How does a small protein hold on to a surface where greasy side chains lie among charged ones? Covering nonpolar groups releases water and generally helps, but covering a charge is costly unless a partner replaces the water it loses. That is the problem posed by a stretch of helices and loops on an Ead/Ea22-like family protein from Enterobacteriaceae, the target of our 63-residue minibinder.

The target sequence, which may be one domain of the protein: MNNLIELGKKLDELTFRKTELNNLIADALLAAETGDMVAMAQVAALKKERGDLNDLISDTESLITRLTTVEAEQRRSNHLAELNARIENIQKLPEEVKSDLEKVDNALANLAKAWGKLIAHDNKFVELNVLIPTRIQRRKALERALYHHGLNTAFNIGEYMNPSIISSFADADATGENCRVATDKLNQEIANV

The starting binder: SSASANEYLDEDEFRDLRLQVEKGKQFDYSDDTIIEVVRNGANFAGDDADVVVAIAREILDEL

Backbone model:
Amino acid sequence: MNNLIELGKKLDELTFRKTELNNLIADALLAAETGDMVAMAQVAALKKERGDLNDLISDTESLITRLTTVEAEQRRSNHLAELNARIENIQKLPEEVKSDLEKVDNALANLAKAWGKLIAHDNKFVELNVLIPTRIQRRKALERALYHHGLNTAFNIGEYMNPSIISSFADADATGENCRVATDKLNQEIANV
Amino acid sequence: SSASANEYLDEDEFRDLRLQVEKGKQFDYSDDTIIEVVRNGANFAGDDADVVVAIAREILDEL
């Protein structure tokens, strides 16, 4: 690149010198026509210099062409390496994604199992006349918990929830309070037996 | 007062709350006990418990 820029400048300089030399030859030819013997010798010397200059111009043009080709080949080689690296990175993704999806599937299966155990207690509460949260209250508590764990976007809950109500599912639980209320009622009944 | 704040709950939420209050009466709970459970449920859901309790008191007045 510096070499190609330098060769371009060199070619410009040589071309400019050729223009100057052509003018000097024309002047010397005119002077030689008037019988100036020094001018005749000078024509020969200047024509030799012009021949040497033409060779230098041709050599410089050949070097520019060769370096342009080398630089184009290097750019092509670099581009191919970049494309191949991108393909290699793309080809790794399917297995990584499949592995992550399998982990998500396992977590969902575990969640379904845990939820089933939670709901199974409902029959015990009904048999003991202990009030439990409504279906919708449970859904809302789950949404707060999903937000608490950063799953709000994945479960389409929204981008915003009032921070004062964000809570883990276990921390929001009211079972102990409801059981205490039912126990207090039964203790009053016992006292009246 | 028995003033309604039902603009807070949608139709399904109100129905579920009414059923909960009715079940409390079936279990022979006092009104104060039913209100305590309603407050606990509202807190569990992340709702404004004072608003939900006010709605539940209105339901109790109708029963």

None of these binders has been made or assayed, so every structure and every effect on binding is a computed prediction. Each round mutates the current lead, the best design so far, and is compared with it. Mutations are always in the binder, and residues numbered above 100 always belong to the target.

What happens if we begin with Phe44Glu, in the binder's second helix? The mutant is predicted to bind far worse, and the starting design stays the current lead. Phe44 nestles among the target's Pro133, Gln137, Arg138, Ala141, Phe169 and Ala172 through Ala174, while its backbone hydrogen-bonds to Arg144. With glutamate, no reliable bound arrangement emerges. A carboxylate is probably too costly to bury in this largely nonpolar pocket.

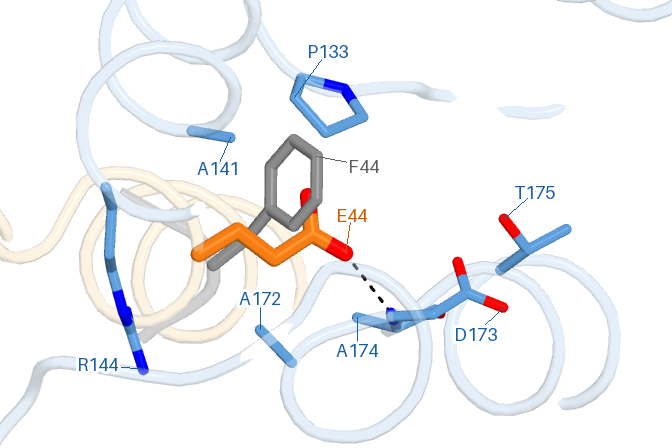
Phe44Glu near the target's Pro133, Ala141, Arg144 and Ala172 through Thr175, with the old side chain gray, the new one orange and target residues blue. The close-ups each come from a single predicted structure, whose polar contacts are dashed; the discussion ignores those that don't recur across predictions.

How do Glu36Phe and Ala45Tyr, both in the second helix, fare together? They give a poorer predicted binder and are dropped. Phe36 still touches Val181 but cannot keep the glutamate's salt bridge to Arg180. Ala45 lay against Gln137 and Lys140, whereas Tyr45 reaches Pro133, Ala141 and Ala174, and Phe44 loses Pro133. The missing charge pair, crowding of the pocket, or both could be responsible.

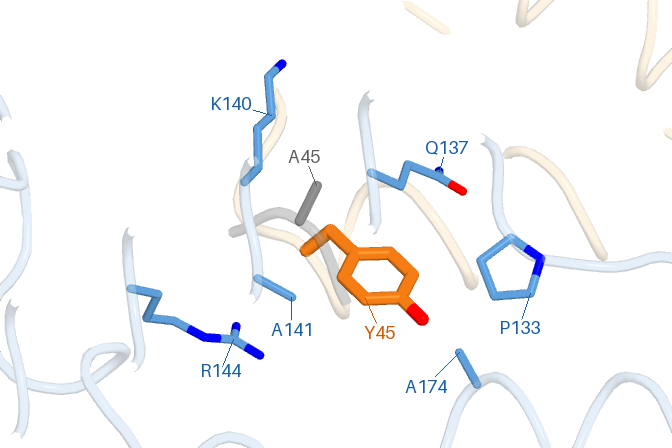
Ala45Tyr with the target's Pro133, Gln137, Lys140, Ala141 and Ala174.

What about Asp12Thr and Phe27Tyr, in the first helix? Predicted binding is essentially unchanged, and neither is kept. Thr12 settles against Ile136, which the aspartate only grazed. Tyr27 rests on Asn129 and Leu131 just as phenylalanine did, so its hydroxyl seems to add little.

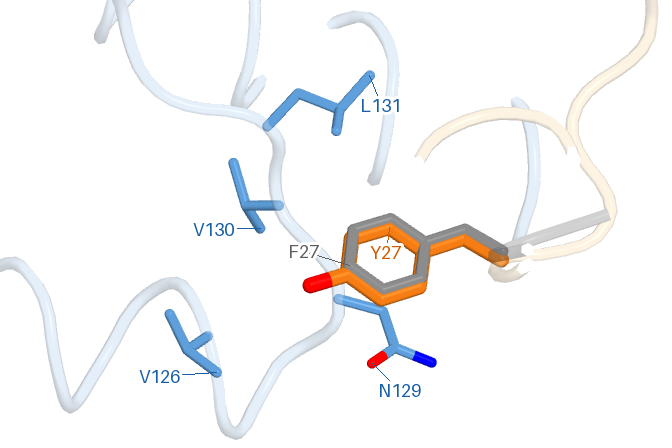
Phe27Tyr with the target's Val126, Asn129, Val130 and Leu131.

Suppose we pair Gln20His, in the first helix, with Phe44Met? The result is predicted to bind about as well as the current lead, which stays. His20 gives up glutamine's hydrogen bond to the Ile132 backbone and lies on Leu131 and Thr134. Met44 occupies much of the pocket, though it misses Gln137 and Phe169. A flexible nonpolar chain appears tolerable there, unless a gain at one position masks a loss at the other.

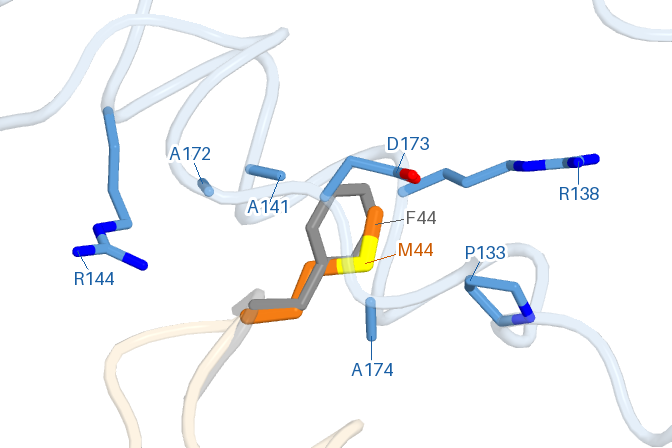
Phe44Met with the target's Pro133, Arg138, Ala141, Arg144 and Ala172 through Ala174.

What does Phe27Trp do on its own? It makes a better predicted binder, which becomes the current lead. The indole retains Asn129 and Leu131 and extends to Val126 and Val130, and the residue's backbone now hydrogen-bonds to Lys185. Since tyrosine reached nothing new, the likely advantage is the broader ring system, which covers more nonpolar surface.

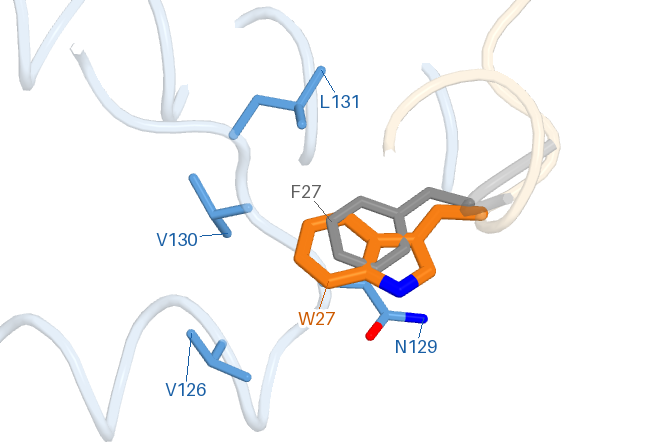
Phe27Trp with the target's Val126, Asn129, Val130 and Leu131.

Now take Tyr29Val, in the loop after the first helix, with Phe44Tyr: what follows? Predicted binding is far worse, and both are discarded. Tyr29 hydrogen-bonded to the Asn129 backbone and leaned on Leu131 and Lys185. The shorter valine makes no lasting contact, and Trp27 loses its bond to Lys185. Tyr44 keeps the pocket contacts, which casts suspicion on position 29, although burying a hydroxyl may also carry a cost.

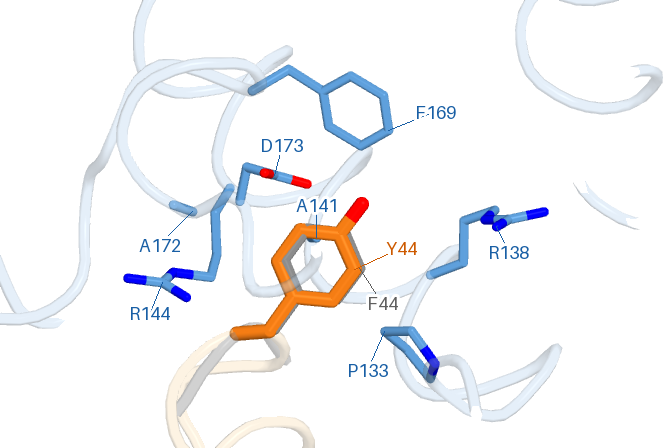
Phe44Tyr with the target's Pro133, Arg138, Ala141, Arg144, Phe169 and Ala172.

Does Asn43Arg, in the second helix, make a difference? The mutant is predicted to bind much the same, so asparagine stays. Either residue hydrogen-bonds to Arg144 through its backbone, and the new side chain finds no partner.

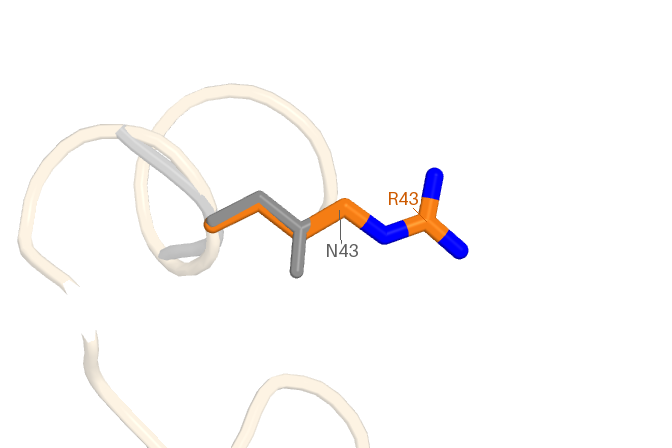
Asn43Arg, with no target residue near enough to be drawn.

Where do Asp16Glu and Gln20Leu, a turn apart on the first helix, take us? This pair is predicted to bind better, and both are carried forward. In the current lead, Asp16 merely rests on Thr134. Longer by one methylene, Glu16 forms a salt bridge with Arg135 and hydrogen-bonds to the backbone of Arg135 and Ile136. Leu20 exchanges the hydrogen bond to Ile132 for packing on Leu131 and Thr134, while Tyr29 gains a bond to the Leu131 backbone. Both changes make chemical sense, but we cannot divide the credit.

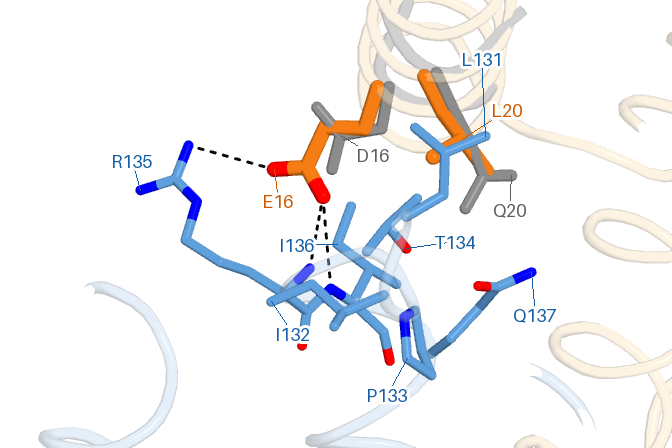
Asp16Glu and Gln20Leu with the target's Leu131 through Gln137.

What if Ser1Met, at the amino terminus, accompanies Asn43Arg? We get a poorer predicted binder and keep neither. Residue 1 has no steady hold on the target in either form. Arg43 now only brushes Arg144, without the backbone hydrogen bond, and Tyr29 loses its bond to Leu131. Position 43 looks the likelier cause.

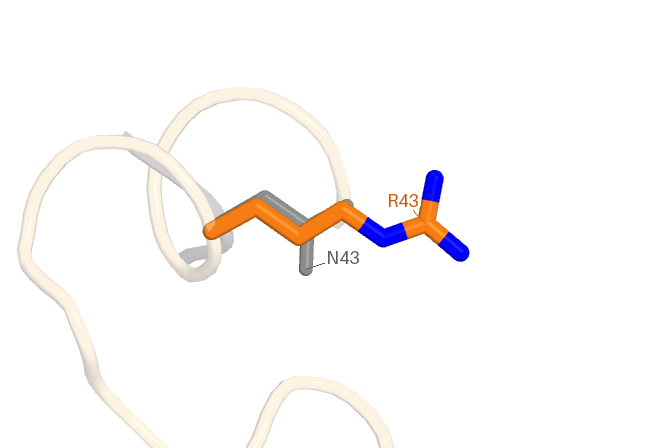
Asn43Arg, drawn without target residues because none lies close enough.

How does the first helix take Glu16Arg with Lys23Tyr? This design is predicted to bind far worse and is set aside. Arg16 still touches Thr134 and Ile136, but the hydrogen bonds and salt bridge are gone, and a positive charge now sits near Arg135. Tyr23 scarcely reaches Leu131, on which the lysine rested. Repulsion is a plausible cause, though the tyrosine may contribute.

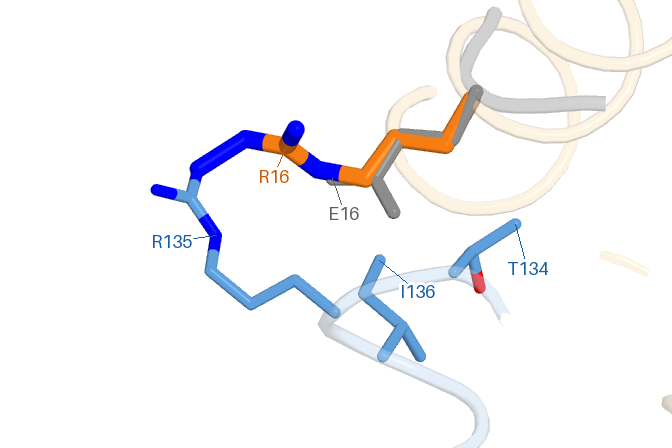
Glu16Arg with the target's Thr134, Arg135 and Ile136.

And Asn43Arg alone, on the current lead? It is predicted to bind worse, so Asn43 remains. The backbone hydrogen bond to Arg144 again dwindles to a glancing touch, and Ser1Met is evidently not needed for a decline. On the earlier lead, arginine kept this bond and was neutral. Its cost may therefore depend on whether the bond survives, though the contacts do not reveal why the backgrounds differ.

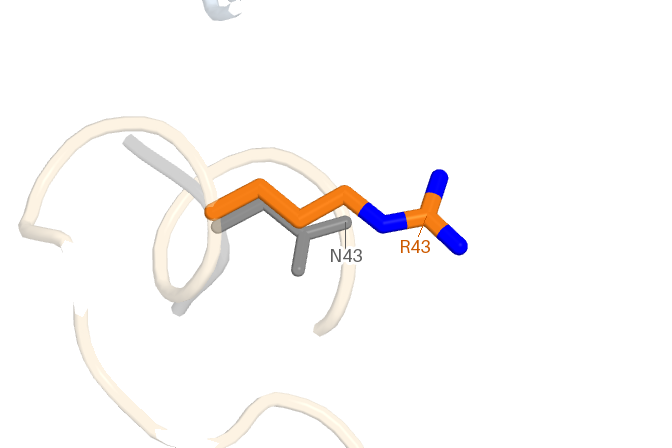
Asn43Arg in the binder, with no target residue within drawing range.

What comes of Lys23Gln in the first helix and Thr33Ala in the second? Together they yield a better predicted binder, the new current lead. Gln23 lies on Leu131 as lysine did. Ala33 largely withdraws from Val181, while Tyr29 and Val37 gain contact with it and Val37 also meets Asn178. Perhaps the smaller residue lets its neighbors settle closer, or shedding a positive charge helps beside a site rich in arginine and lysine. Neither mutation is tested alone.

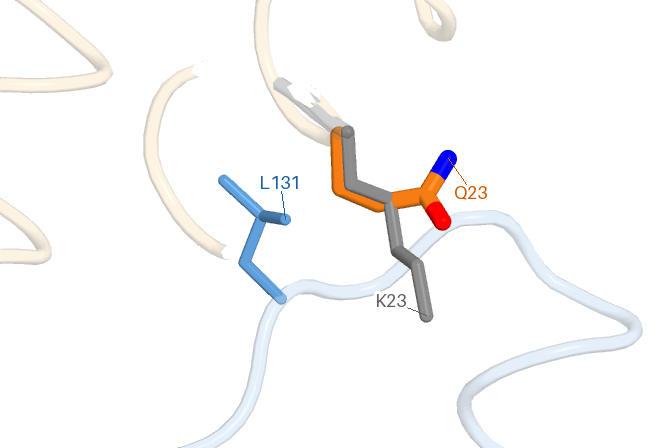
Lys23Gln with the target's Leu131.

Do Glu13Asp and Leu20Met, both in the first helix, shift anything? Predicted binding stays about level, and the current lead stands. Asp13 preserves the contact with Ile136 and the salt bridge to Lys140. Met20 keeps Thr134 but leaves Leu131, and Glu16 loses its bond to the Ile136 backbone. These conservative swaps appear to be tolerated as a pair.

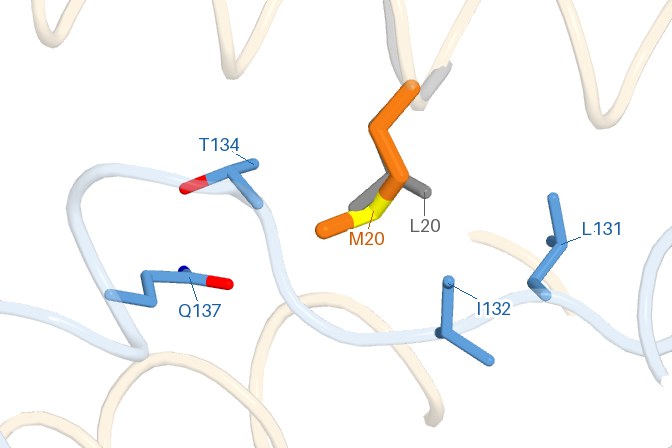
Leu20Met with the target's Leu131, Ile132, Thr134 and Gln137.

What about restoring glutamine with Leu20Gln, along with Val37Arg in the second helix? The outcome is a much poorer predicted binder, and neither is retained. Gln20 recovers its bond to Ile132 but gives up Leu131, as does Gln23. Valine fitted among Leu131, Asn178 and Val181. Arg37 hydrogen-bonds to Asn178, yet brings a bulky, charged group up against the two nonpolar residues. The added hydrogen bonds apparently fail to repay the disturbed packing.

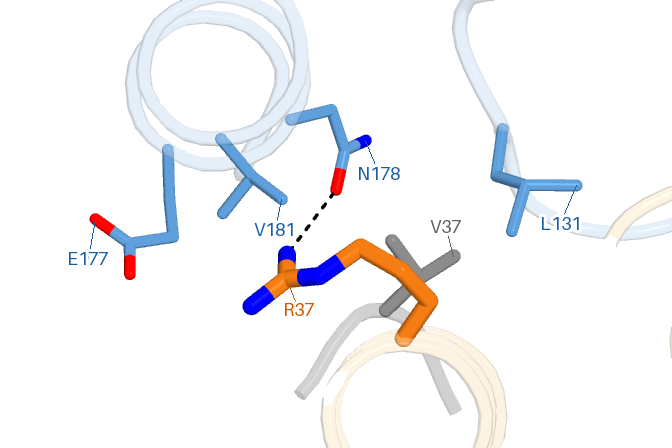
Val37Arg with the target's Leu131, Glu177, Asn178 and Val181.

How does Ala33Leu combine with Phe44Tyr in the second helix? The double mutant is predicted to bind worse and is not adopted. Leu33 reaches Val181 and Lys185, but Glu36 loses its salt bridge to Arg180. Tyr44 has the same neighbors as phenylalanine. Bulk at 33 may displace the helix, or the pocket may disfavor a hydroxyl. Both designs containing Tyr44 decline, but each carries another mutation.

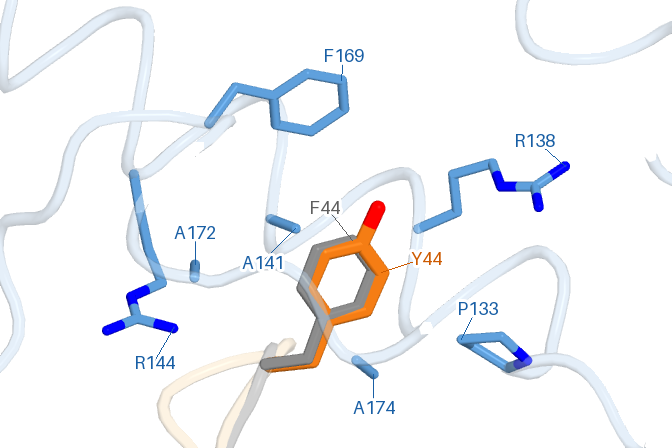
Phe44Tyr with the target's Pro133, Arg138, Ala141, Arg144, Phe169 and Ala174.

What of Glu13Tyr with Gly46Glu, in the loop after the second helix? This too is a poorer predicted binder, leaving the current lead in place. Tyr13 trades the salt bridge to Lys140 for packing and a hydrogen bond to Gln137. Glu46 forms a salt bridge with Arg144, which glycine hardly touched, but Asn43 loses its bond to that arginine and Phe44 loses Gln137. The new contacts may not cover these losses, and the loop may need glycine's flexibility.

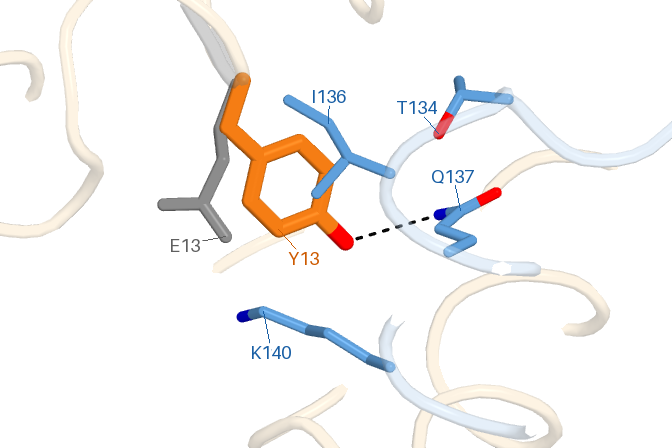
Glu13Tyr with the target's Thr134, Ile136, Gln137 and Lys140.

The best design overall carries Asp16Glu, Gln20Leu, Lys23Gln, Phe27Trp and Thr33Ala. It is predicted to bind far better than the starting design, and its interface is modelled with confidence.

Its sequence: SSASANEYLDEDEFRELRLLVEQGKQWDYSDDAIIEVVRNGANFAGDDADVVVAIAREILDEL

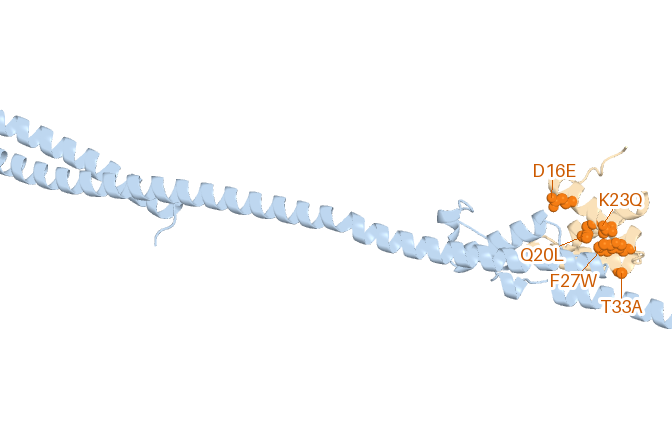
The whole final complex, with the target pale blue, the binder pale orange and the side chains that differ from the start shown as orange spheres.

So what does this target want? The predictions favor a nonpolar side chain at binder position 44, in the pocket around the target's Pro133, Ala141 and Phe169, with phenylalanine retained and methionine apparently tolerated. They favor tryptophan at 27, the only gain traced to a single mutation. Tyr29, Leu20 and Val37 join it around the target's Leu131, with neutral Gln23 alongside and a small residue at 33.

Around this packing, the favored designs set acids against the target's positive charges: Glu16 at Arg135, Glu36 at Arg180, and Asp47 and an acid at 13 at Lys140. They also preserve the backbone hydrogen bonds from 43 and 44 to Arg144.

The predictions argue against glutamate at 44 and, on the improved binder, arginine at 43. With less certainty, because these mutations came in pairs, they disfavor arginine at 16 or 37, a short side chain at 29, tyrosine at 44, added bulk at 33, 45 or 46, and aromatic rings in place of the salt-bridging acids.